# Anti-sigma factor minibinder: how each swap changes predicted binding

The target is an anti-sigma factor from a Thermoanaerobaculia bacterium; the sequence here may be one domain of it.

Target sequence: MRLARLESEVGRLEAAAKAERETLAAAVAELERQRDFVTARAALVFDLRPPGTSPQPTARGRLWVAADHQHWQLEVAGLAPTPAGREYQVWFLVDGLPYSGGSFAVTAGRGALVDAQMPAGTSGVALTLERAGGVPAPTTPRLLVGDSPVDL

Starting binder: MSGEEVVVERFVVNDIVVEVYEDKDSDEIEVDLIYPEGLIFPQTIPKKLSDEIIEKIREIFGER

Backbone model:
């Protein structure tokens, strides 16, 4: 009985330590992506605006792209808080087809996402509100759209 | 809330301003990285990891 309790307690402590290490590793990976984007230096920007029928007409966003057309950073503001079970999802538009750039939650109307895998030939960017974890293709109206990038 | 303090820790690593916001009643903190062009990248992390994350920020960005 005493040995079984100690073995169970060790198991809990090991699981907690593993979870903590994974949380730290994920945060460090995010910081490294931010550094990589800063190092790649932004070269153009998509200004994301709500279309005329948007349910969130005060939402705004910008997506910066590096000269390598791979590293990018999205910032959004004026968005509604992310509902339970949902996330905002960014889409890169290539020949009219949407490719997911990832999904994220918004806190206090703000959110950001940074990565290094923008599809070749991207001519537009859109944002939608989707199921948490993201979906393979948009299922809701576009909240933000940008198709006229400006060189910096 | 009255009587609660949001502890703000602020420092600079190279040209990046780091601001830390805490809520006394929360086990999470928000860390904002403010780049020279005014870009802000907020992160929410567990409060118990705050010292380790801050140290990593100094390591990752302090090489410049």
């Amino acid at each position: 009985m005493r040995l079984a309790r100690l073995e169970s307690e060790v198991g809990r402590l090991e699981a907690a330590a593993k979870a903590e290490r994974e949380t730290l590793a994920a945060a460090v990976a995010e910081l490294e992506r931010q550094r990589d984007f800063v190092t790649a230096r932004a070269a153009l920007v998509f200004d994301l605006r709500p279309p005329g029928t948007s349910p969130q007409p005060t939402a705004r966003g910008r997506l910066w792209v590096a000269a390598d057309h791979q590293h990018w950073q999205l910032e959004v503001a004026g968005l509604a808080p992310t509902p339970a079970g949902r996330e905002y999802q960014v889409w890169f538009l290539v020949d009219g087809l949407p490719y997911s750039g990832g999904s994220f939650a918004v806190t206090a109307g703000r959110g950001a996402l940074v990565d290094a895998q923008m599809p070749a030939g991207t001519s537009g960017v859109a944002l939608t509100l989707e199921r948490a974890g993201g979906v393979p293709a948009p299922t809701t109206p576009r909240l933000l759209v940008g198709d006229s990038p400006v060189d910096l | 809330m009255s009587g609660e303090e949001v502890v703000v820790e602020r420092f600079v690593v190279n040209d990046i301003v780091v601001e830390v916001y805490e809520d006394k009643d929360s086990d999470e903190i928000e860390v904002d990285l403010i780049y020279p062009e005014g870009l802000i990248f907020p992160q929410t992390i567990p409060k118990k990891l705050s010292d380790e994350i801050i140290e990593k920020i100094r390591e990752i960005f302090g090489e410049r």

Every structure and every outcome below is computed, a model's estimate of how well the two chains fit together, and nothing has been measured at the bench.

## 1. Ile57Trp and Phe61Glu

The Ile57Trp, Phe61Glu mutant is predicted to bind the target much worse, so the starting design stays the parent. Both positions sit on the binder's helix, where Ile57 packs against the target's Leu31 and Phe61 against its Arg35. The model can't settle on a pose for the mutant, so the new contacts are unknown. Glu61 could in principle pair with Arg35, but it gives up the greasy ring, and Trp57 is much bulkier than isoleucine. Either could be the problem.

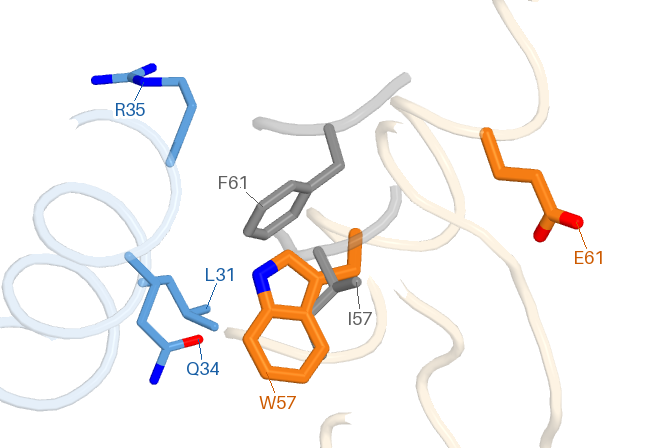
Ile57Trp and Phe61Glu laid onto the earlier design's pose, near the target's Leu31, Gln34 and Arg35; old side chains are gray, new ones orange and target residues blue. Dashes in these pictures mark polar contacts in a single prediction; the text follows the consensus of the predictions, so the two can differ.

## 2. Leu39Glu and Ile53Phe

Change: Leu39Glu on a strand plus Ile53Phe on the helix. Predicted effect on the binder's hold on the target: tighter. Both swaps carry forward into the new parent. Leu39 packs on the target's Trp64, while Glu39 only grazes Ala42, Trp64 and Glu75. Ile53 packs on Leu24, and Phe53 covers Leu24, Ala27 and Leu31. The larger greasy surface at 53 is a plausible reason for the gain, though the swaps aren't separated.

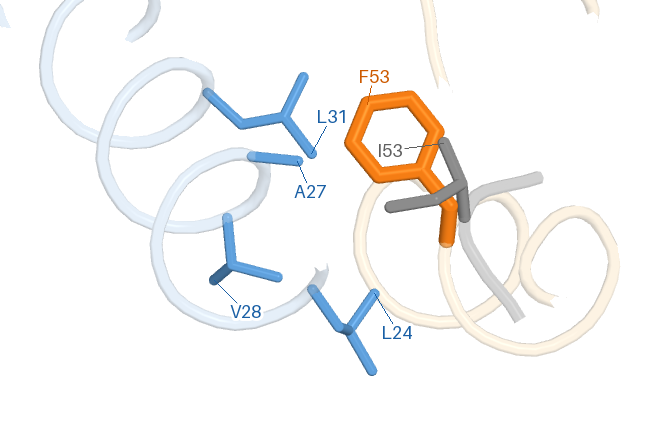
Ile53Phe beside the target's Leu24, Ala27, Val28 and Leu31.

## 3. Phe41Tyr and Lys56Tyr

Predicted binding strength for the Phe41Tyr, Lys56Tyr mutant is much lower than for the parent, which stays. Phe41, on a strand, packs on the target's Gln34 and Gln73; Lys56, on the helix, packs on Val28. The model finds no reliable pose for the mutant, so there are no new contacts to compare. Phe41Tyr adds only a hydroxyl, whereas Lys56Tyr trades a flexible charged chain for a ring, but this mutant alone can't say which one hurts.

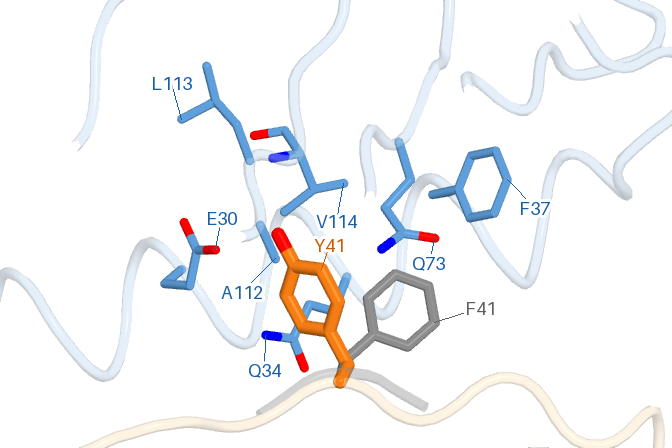
Phe41Tyr laid onto the earlier design's pose, near the target's Glu30, Gln34, Phe37, Gln73, Ala112, Leu113 and Val114.

## 4. Ile40Thr

The likely effect of Ile40Thr is that binding gets much stronger, and the swap joins the parent. Ile40 sits on a strand and has only light contact with the target's Gln73 and Glu75. With Thr40, the backbone at this position hydrogen-bonds to Gln73. Nearby, the binder's Tyr35 now packs on Phe37 and Gln73 and hydrogen-bonds to Gln73. A small polar side chain probably suits these polar neighbors better than a greasy one.

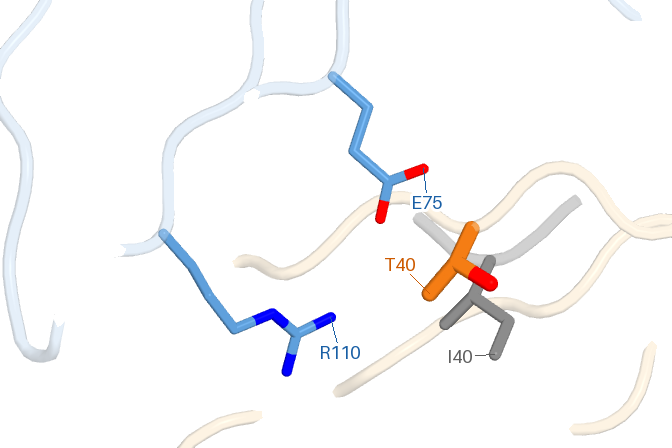
Ile40Thr with the target's Glu75 and Arg110.

## 5. Phe41Ala and Phe61Tyr

Against the target, Phe41Ala with Phe61Tyr is likely much worse than the parent, which is kept. Phe41 now packs on the target's Glu30, Gln34, Gln73, Ala112, Leu113 and Val114; Ala41 just brushes Gln34. Tyr61 still packs on Arg35, and on Leu31 too, with hydrogen bonds to the backbone of both. The binder's own Glu30 also loses its salt bridge with the target's Arg110. Losing the ring at 41 looks the likelier cause, though the two swaps come together.

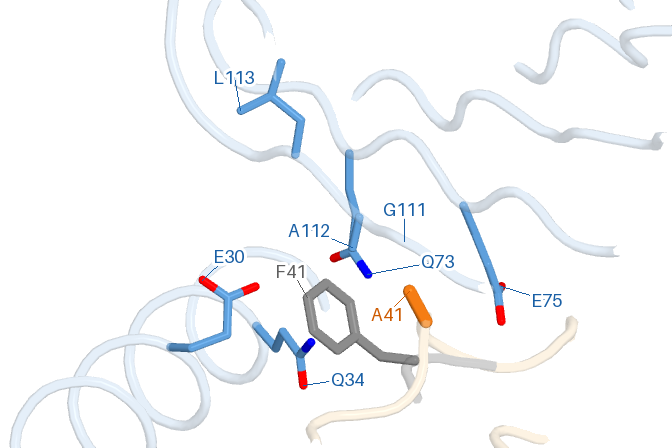
Phe41Ala among the target's Glu30, Gln34, Gln73, Glu75, Gly111, Ala112 and Leu113.

## 6. Glu52Tyr

The Glu52Tyr mutant is predicted to bind the target much worse, and the parent stands. This helix residue packs on the target's Leu24 before and after the swap. Elsewhere, Phe61 gains packing on Leu31, while Tyr35 loses its contacts with Phe37 and Gln73. The contacts at 52 itself don't explain so large a drop.

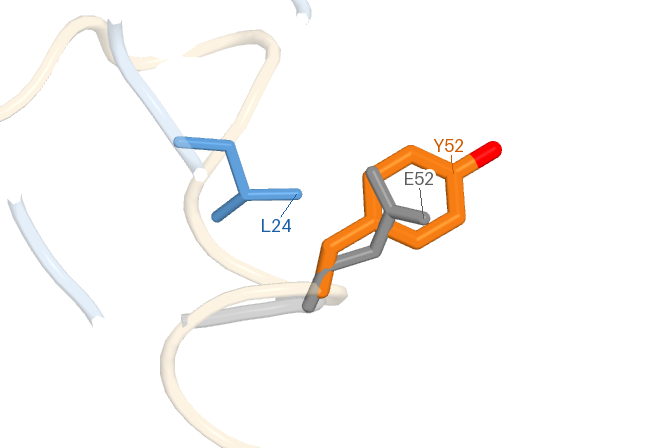
Glu52Tyr next to the target's Leu24.

## 7. Gln43Leu and Phe61Val

Change: Gln43Leu on a strand and Phe61Val on the helix. Predicted effect on the binder's hold on the target: much looser, so neither is kept. The Gln43 side chain hydrogen-bonds to the backbone of the target's Ala27 and to Gln34, and packs on Glu30. Phe61 packs on Gln34 and Arg35. The mutant has no dependable pose, but a leucine side chain can't hydrogen-bond and valine is much smaller than phenylalanine, so either swap could contribute.

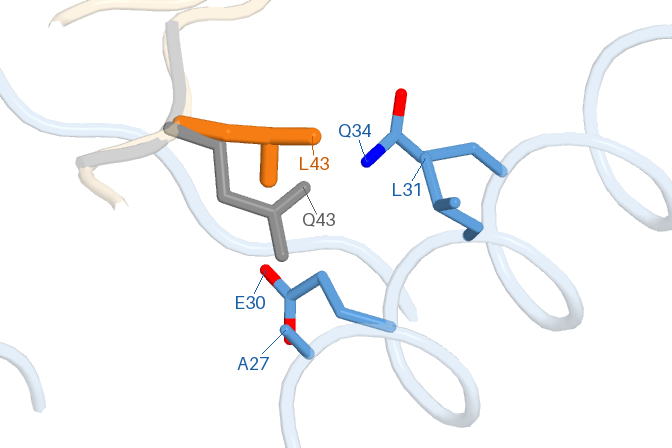
Gln43Leu laid onto the earlier design's pose, near the target's Ala27, Glu30, Leu31 and Gln34.

## 8. Lys48Arg and Ile60Asp

Predicted binding strength for the Lys48Arg, Ile60Asp mutant is much lower than for the parent, which remains. Both residues are on the helix. Lys48 forms a salt bridge with the target's Glu20, and Ile60 packs on Leu31 and Arg35. Again the model gives no trustworthy pose. Arginine keeps the positive charge at 48, so the likelier trouble is Asp60, which puts a charge where a greasy side chain met Leu31.

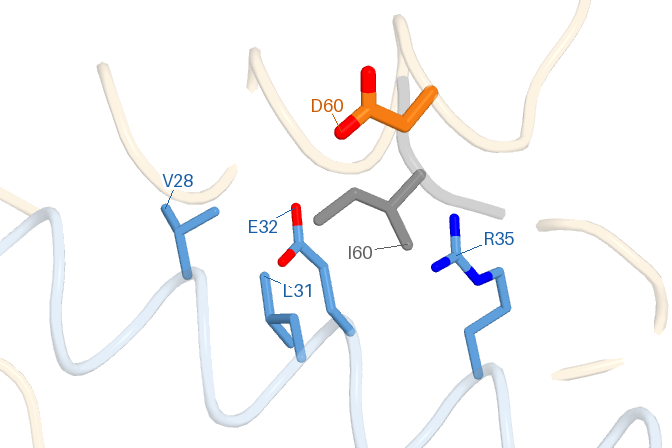
Ile60Asp laid onto the earlier design's pose, near the target's Val28, Leu31, Glu32 and Arg35.

## 9. Ile60Leu

The likely effect of Ile60Leu is that binding gets much weaker, and the parent is unchanged. Leu60 still packs on the target's Leu31 but touches Glu32 in place of Arg35. Tyr35, far along the chain, drops its contacts with Phe37 and Gln73. Leucine is as greasy as isoleucine and the same size, so the difference in shape may matter here, but the contacts don't fully account for the size of the loss.

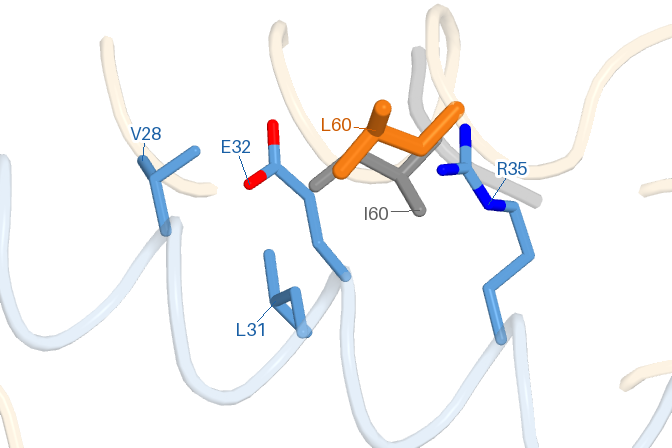
Ile60Leu with the target's Val28, Leu31, Glu32 and Arg35.

## 10. Ile45Met

Against the target, Ile45Met is likely much worse than the parent, which stays in place. Ile45 lies on a strand and lightly touches the target's Thr23 and Ala27; Met45 keeps only the Ala27 touch. The binder's Leu33 and Phe61 gain packing on Leu31, while Tyr35 loses Phe37 and Gln73. Such a small local change doesn't explain the large predicted loss.

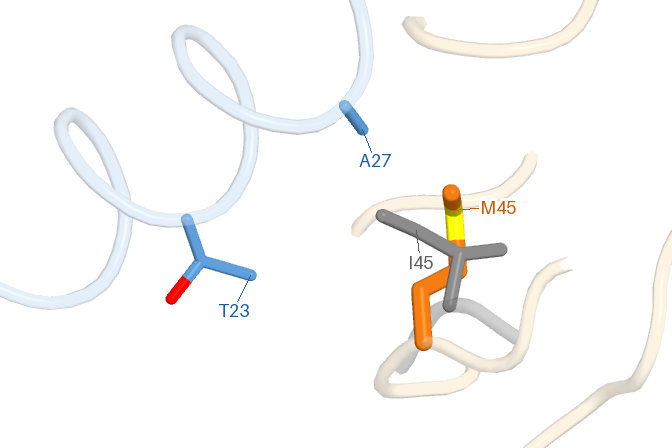
Ile45Met beside the target's Thr23 and Ala27.

## 11. Tyr35Trp and Thr40Tyr

The Tyr35Trp, Thr40Tyr mutant is predicted to bind the target much worse, so both swaps are dropped. Tyr35 hydrogen-bonds to the target's Gln34 and Gln73 and packs on Phe37, Val38 and Gln73; Trp35 packs only on Gln34 and Val38. At 40, the backbone bond moves from Gln73 to Glu75, and Tyr40 hydrogen-bonds to Arg110. The binder's Glu30 and Asp32 both lose their salt bridges with Arg110, and losing that charge pairing probably costs more than the new bond returns.

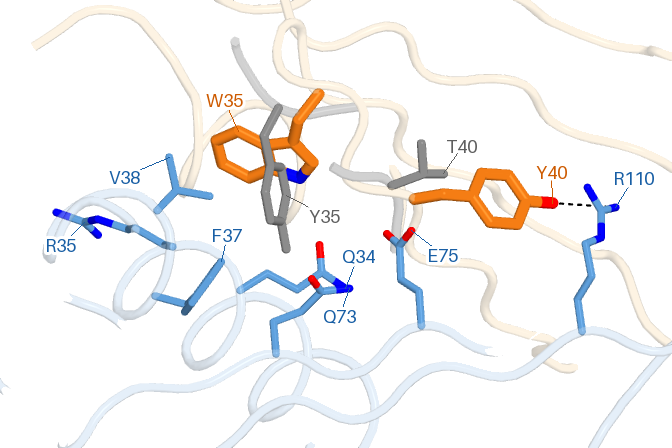
Tyr35Trp and Thr40Tyr around the target's Gln34, Arg35, Phe37, Val38, Gln73, Glu75 and Arg110.

## 12. Glu28Tyr and Tyr35Phe

Change: Glu28Tyr and Tyr35Phe, both on the same strand. Predicted effect on the binder's hold on the target: looser, and the parent is kept. Position 28 has no steady target contact with either residue. Phe35 keeps packing on the target's Gln34 and Val38 but loses the hydrogen bonds, since it has no hydroxyl. Thr40's backbone bond to Gln73 and Gln43's bond to Gln34 go too. The paired swaps leave the cause open.

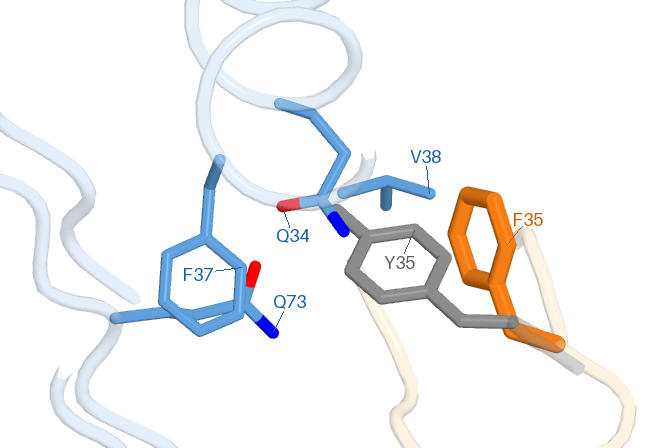
Tyr35Phe with the target's Gln34, Phe37, Val38 and Gln73.

## 13. Phe41Leu and Leu49Asp

Predicted binding strength for the Phe41Leu, Leu49Asp mutant is much lower than for the parent, which carries on. Phe41 has its broad packing from the target's Glu30 to Val114, and Leu49, on the helix, packs on Thr23. No firm pose emerges for the mutant. Leu41 loses the aromatic ring and Asp49 puts a charge in place of a greasy side chain; either might be to blame.

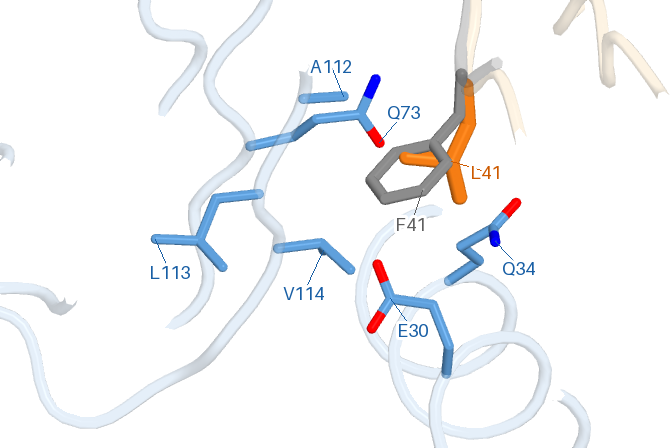
Phe41Leu laid onto the earlier design's pose, near the target's Glu30, Gln34, Gln73, Ala112, Leu113 and Val114.

## 14. Phe41Tyr

The likely effect of Phe41Tyr alone is that binding gets neither stronger nor weaker, and the parent keeps Phe41. Tyr41 retains all the packing of Phe41 and adds a hydrogen bond to the target's Glu30. Tyr35 loses its contacts with Phe37 and Gln73, which may offset that. Keeping the ring seems to be what counts, and the failure of mutant 3 now points more toward Lys56Tyr, although the parent has changed since.

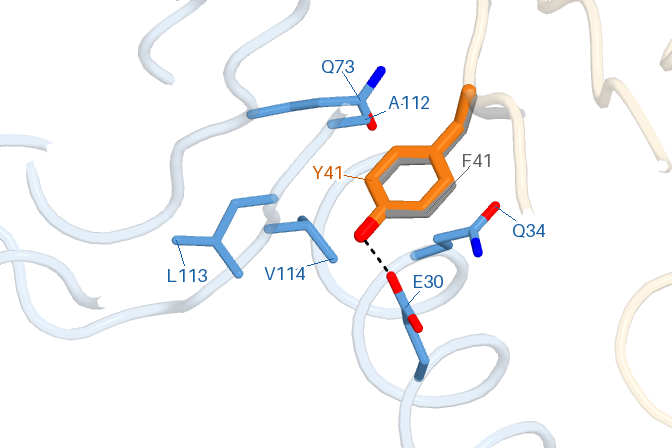
Phe41Tyr among the target's Glu30, Gln34, Gln73, Ala112, Leu113 and Val114.

## 15. Tyr35Phe and Glu39Arg

Against the target, Tyr35Phe with Glu39Arg is likely better than the parent, and both swaps carry forward. Phe35 again packs on Gln34 and Val38 without hydrogen bonds. Glu39 packs on Trp64, whereas Arg39 hydrogen-bonds to Gln34 and Gln73 and packs on Phe37, Trp64 and Gln73. The long arginine plausibly makes up for what Tyr35 gave, but Glu39Arg isn't tested alone.

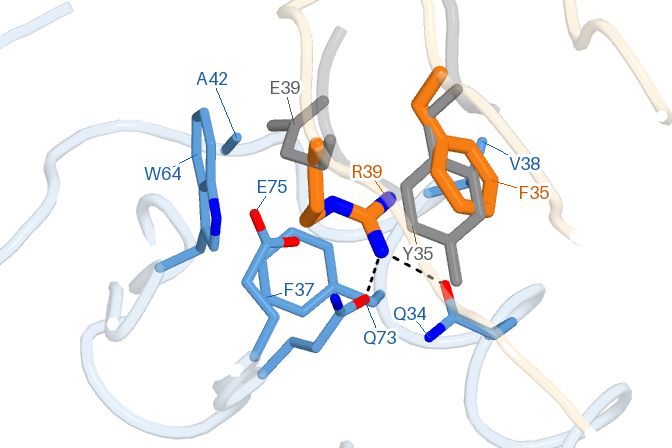
Tyr35Phe and Glu39Arg around the target's Gln34, Phe37, Val38, Ala42, Trp64, Gln73 and Glu75.

## 16. Ile57Val

The Ile57Val mutant is predicted to bind the target about as well, and the parent keeps Ile57. Val57 still packs on the target's Leu31, though Phe61 loses its own packing there. Valine is slightly smaller but just as greasy, which probably explains why little changes.

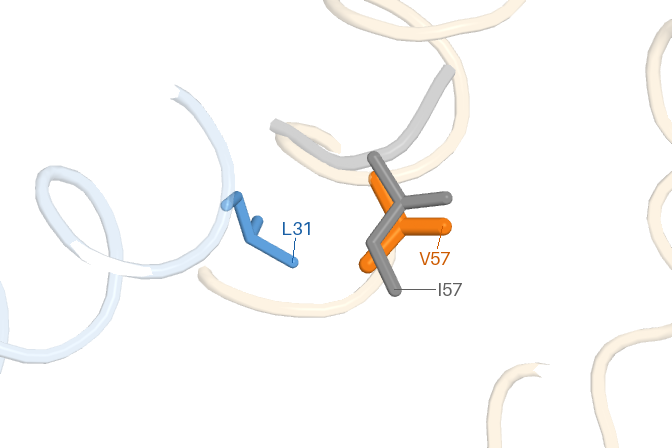
Ile57Val against the target's Leu31.

## 17. Phe35Glu and Lys48Ala

Change: Phe35Glu on a strand and Lys48Ala on the helix. Predicted effect on the binder's hold on the target: much looser, so the parent stays. Phe35 packs on Gln34 and Val38, but Glu35 only skims Val38. Ala48 loses the salt bridge with the target's Glu20. A charge replaces a greasy ring at one site and a charge pair disappears at the other; both may hurt.

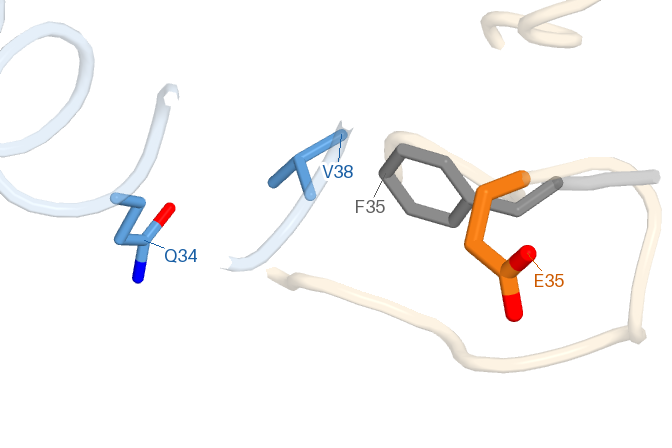
Phe35Glu by the target's Gln34 and Val38.

## 18. Lys48Arg and Phe53Val

Predicted binding strength for the Lys48Arg, Phe53Val mutant is level with the parent, which is retained. Arg48 keeps the salt bridge with Glu20, as its matching charge would suggest. Val53 makes only light contact with Leu24, Ala27 and Leu31, where Phe53 packs on all three. The smaller side chain appears tolerable here, at least alongside Arg48.

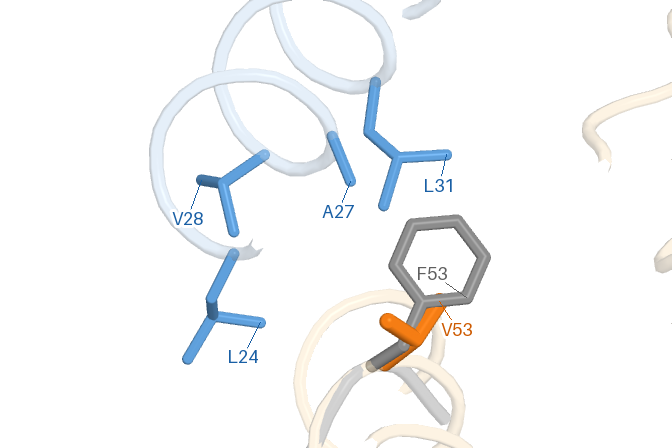
Phe53Val near the target's Leu24, Ala27, Val28 and Leu31.

## The final design

The best design overall is the parent set by mutant 15, predicted to bind far better than the start. It carries Tyr35Phe, Leu39Arg (by way of Glu39), Ile40Thr and Ile53Phe.

Final binder: MSGEEVVVERFVVNDIVVEVYEDKDSDEIEVDLIFPEGRTFPQTIPKKLSDEFIEKIREIFGER

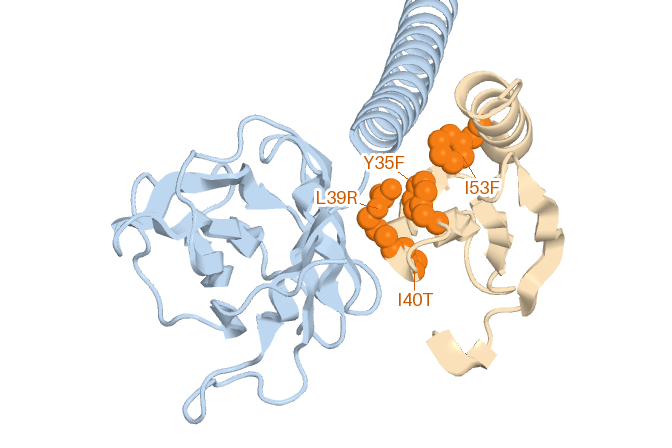
The whole final complex, with the target pale blue, the binder pale orange and the side chains that differ from the start shown as orange spheres.

## What this target wants from a binder

The predictions favor a greasy helix face against the target's Leu24, Ala27, Val28 and Leu31. Position 57 accepts isoleucine or valine. Position 60 favors isoleucine, with leucine predicted much worse. Phenylalanine is a sound choice at 53, though valine holds level when paired with Arg48. At 48, a positive charge fits the target's Glu20. Keep Glu52: tyrosine there is predicted to be costly, for reasons the contacts don't show.

On the strands, position 41 wants an aromatic ring, and phenylalanine and tyrosine come out level. Thr40 is strongly favored over isoleucine beside Gln73 and Glu75. Arg39 looks good with Phe35, but only as a pair. Gln43 is worth keeping for its hydrogen bonding, and the binder's Glu30 and Asp32 for their salt bridges with the target's Arg110.

Avoid acids at the greasy positions 35, 49, 60 and 61, remembering that each was tried only alongside another swap. Be wary of Ile45Met and Lys56Tyr too, the second with less certainty because it was never tested alone.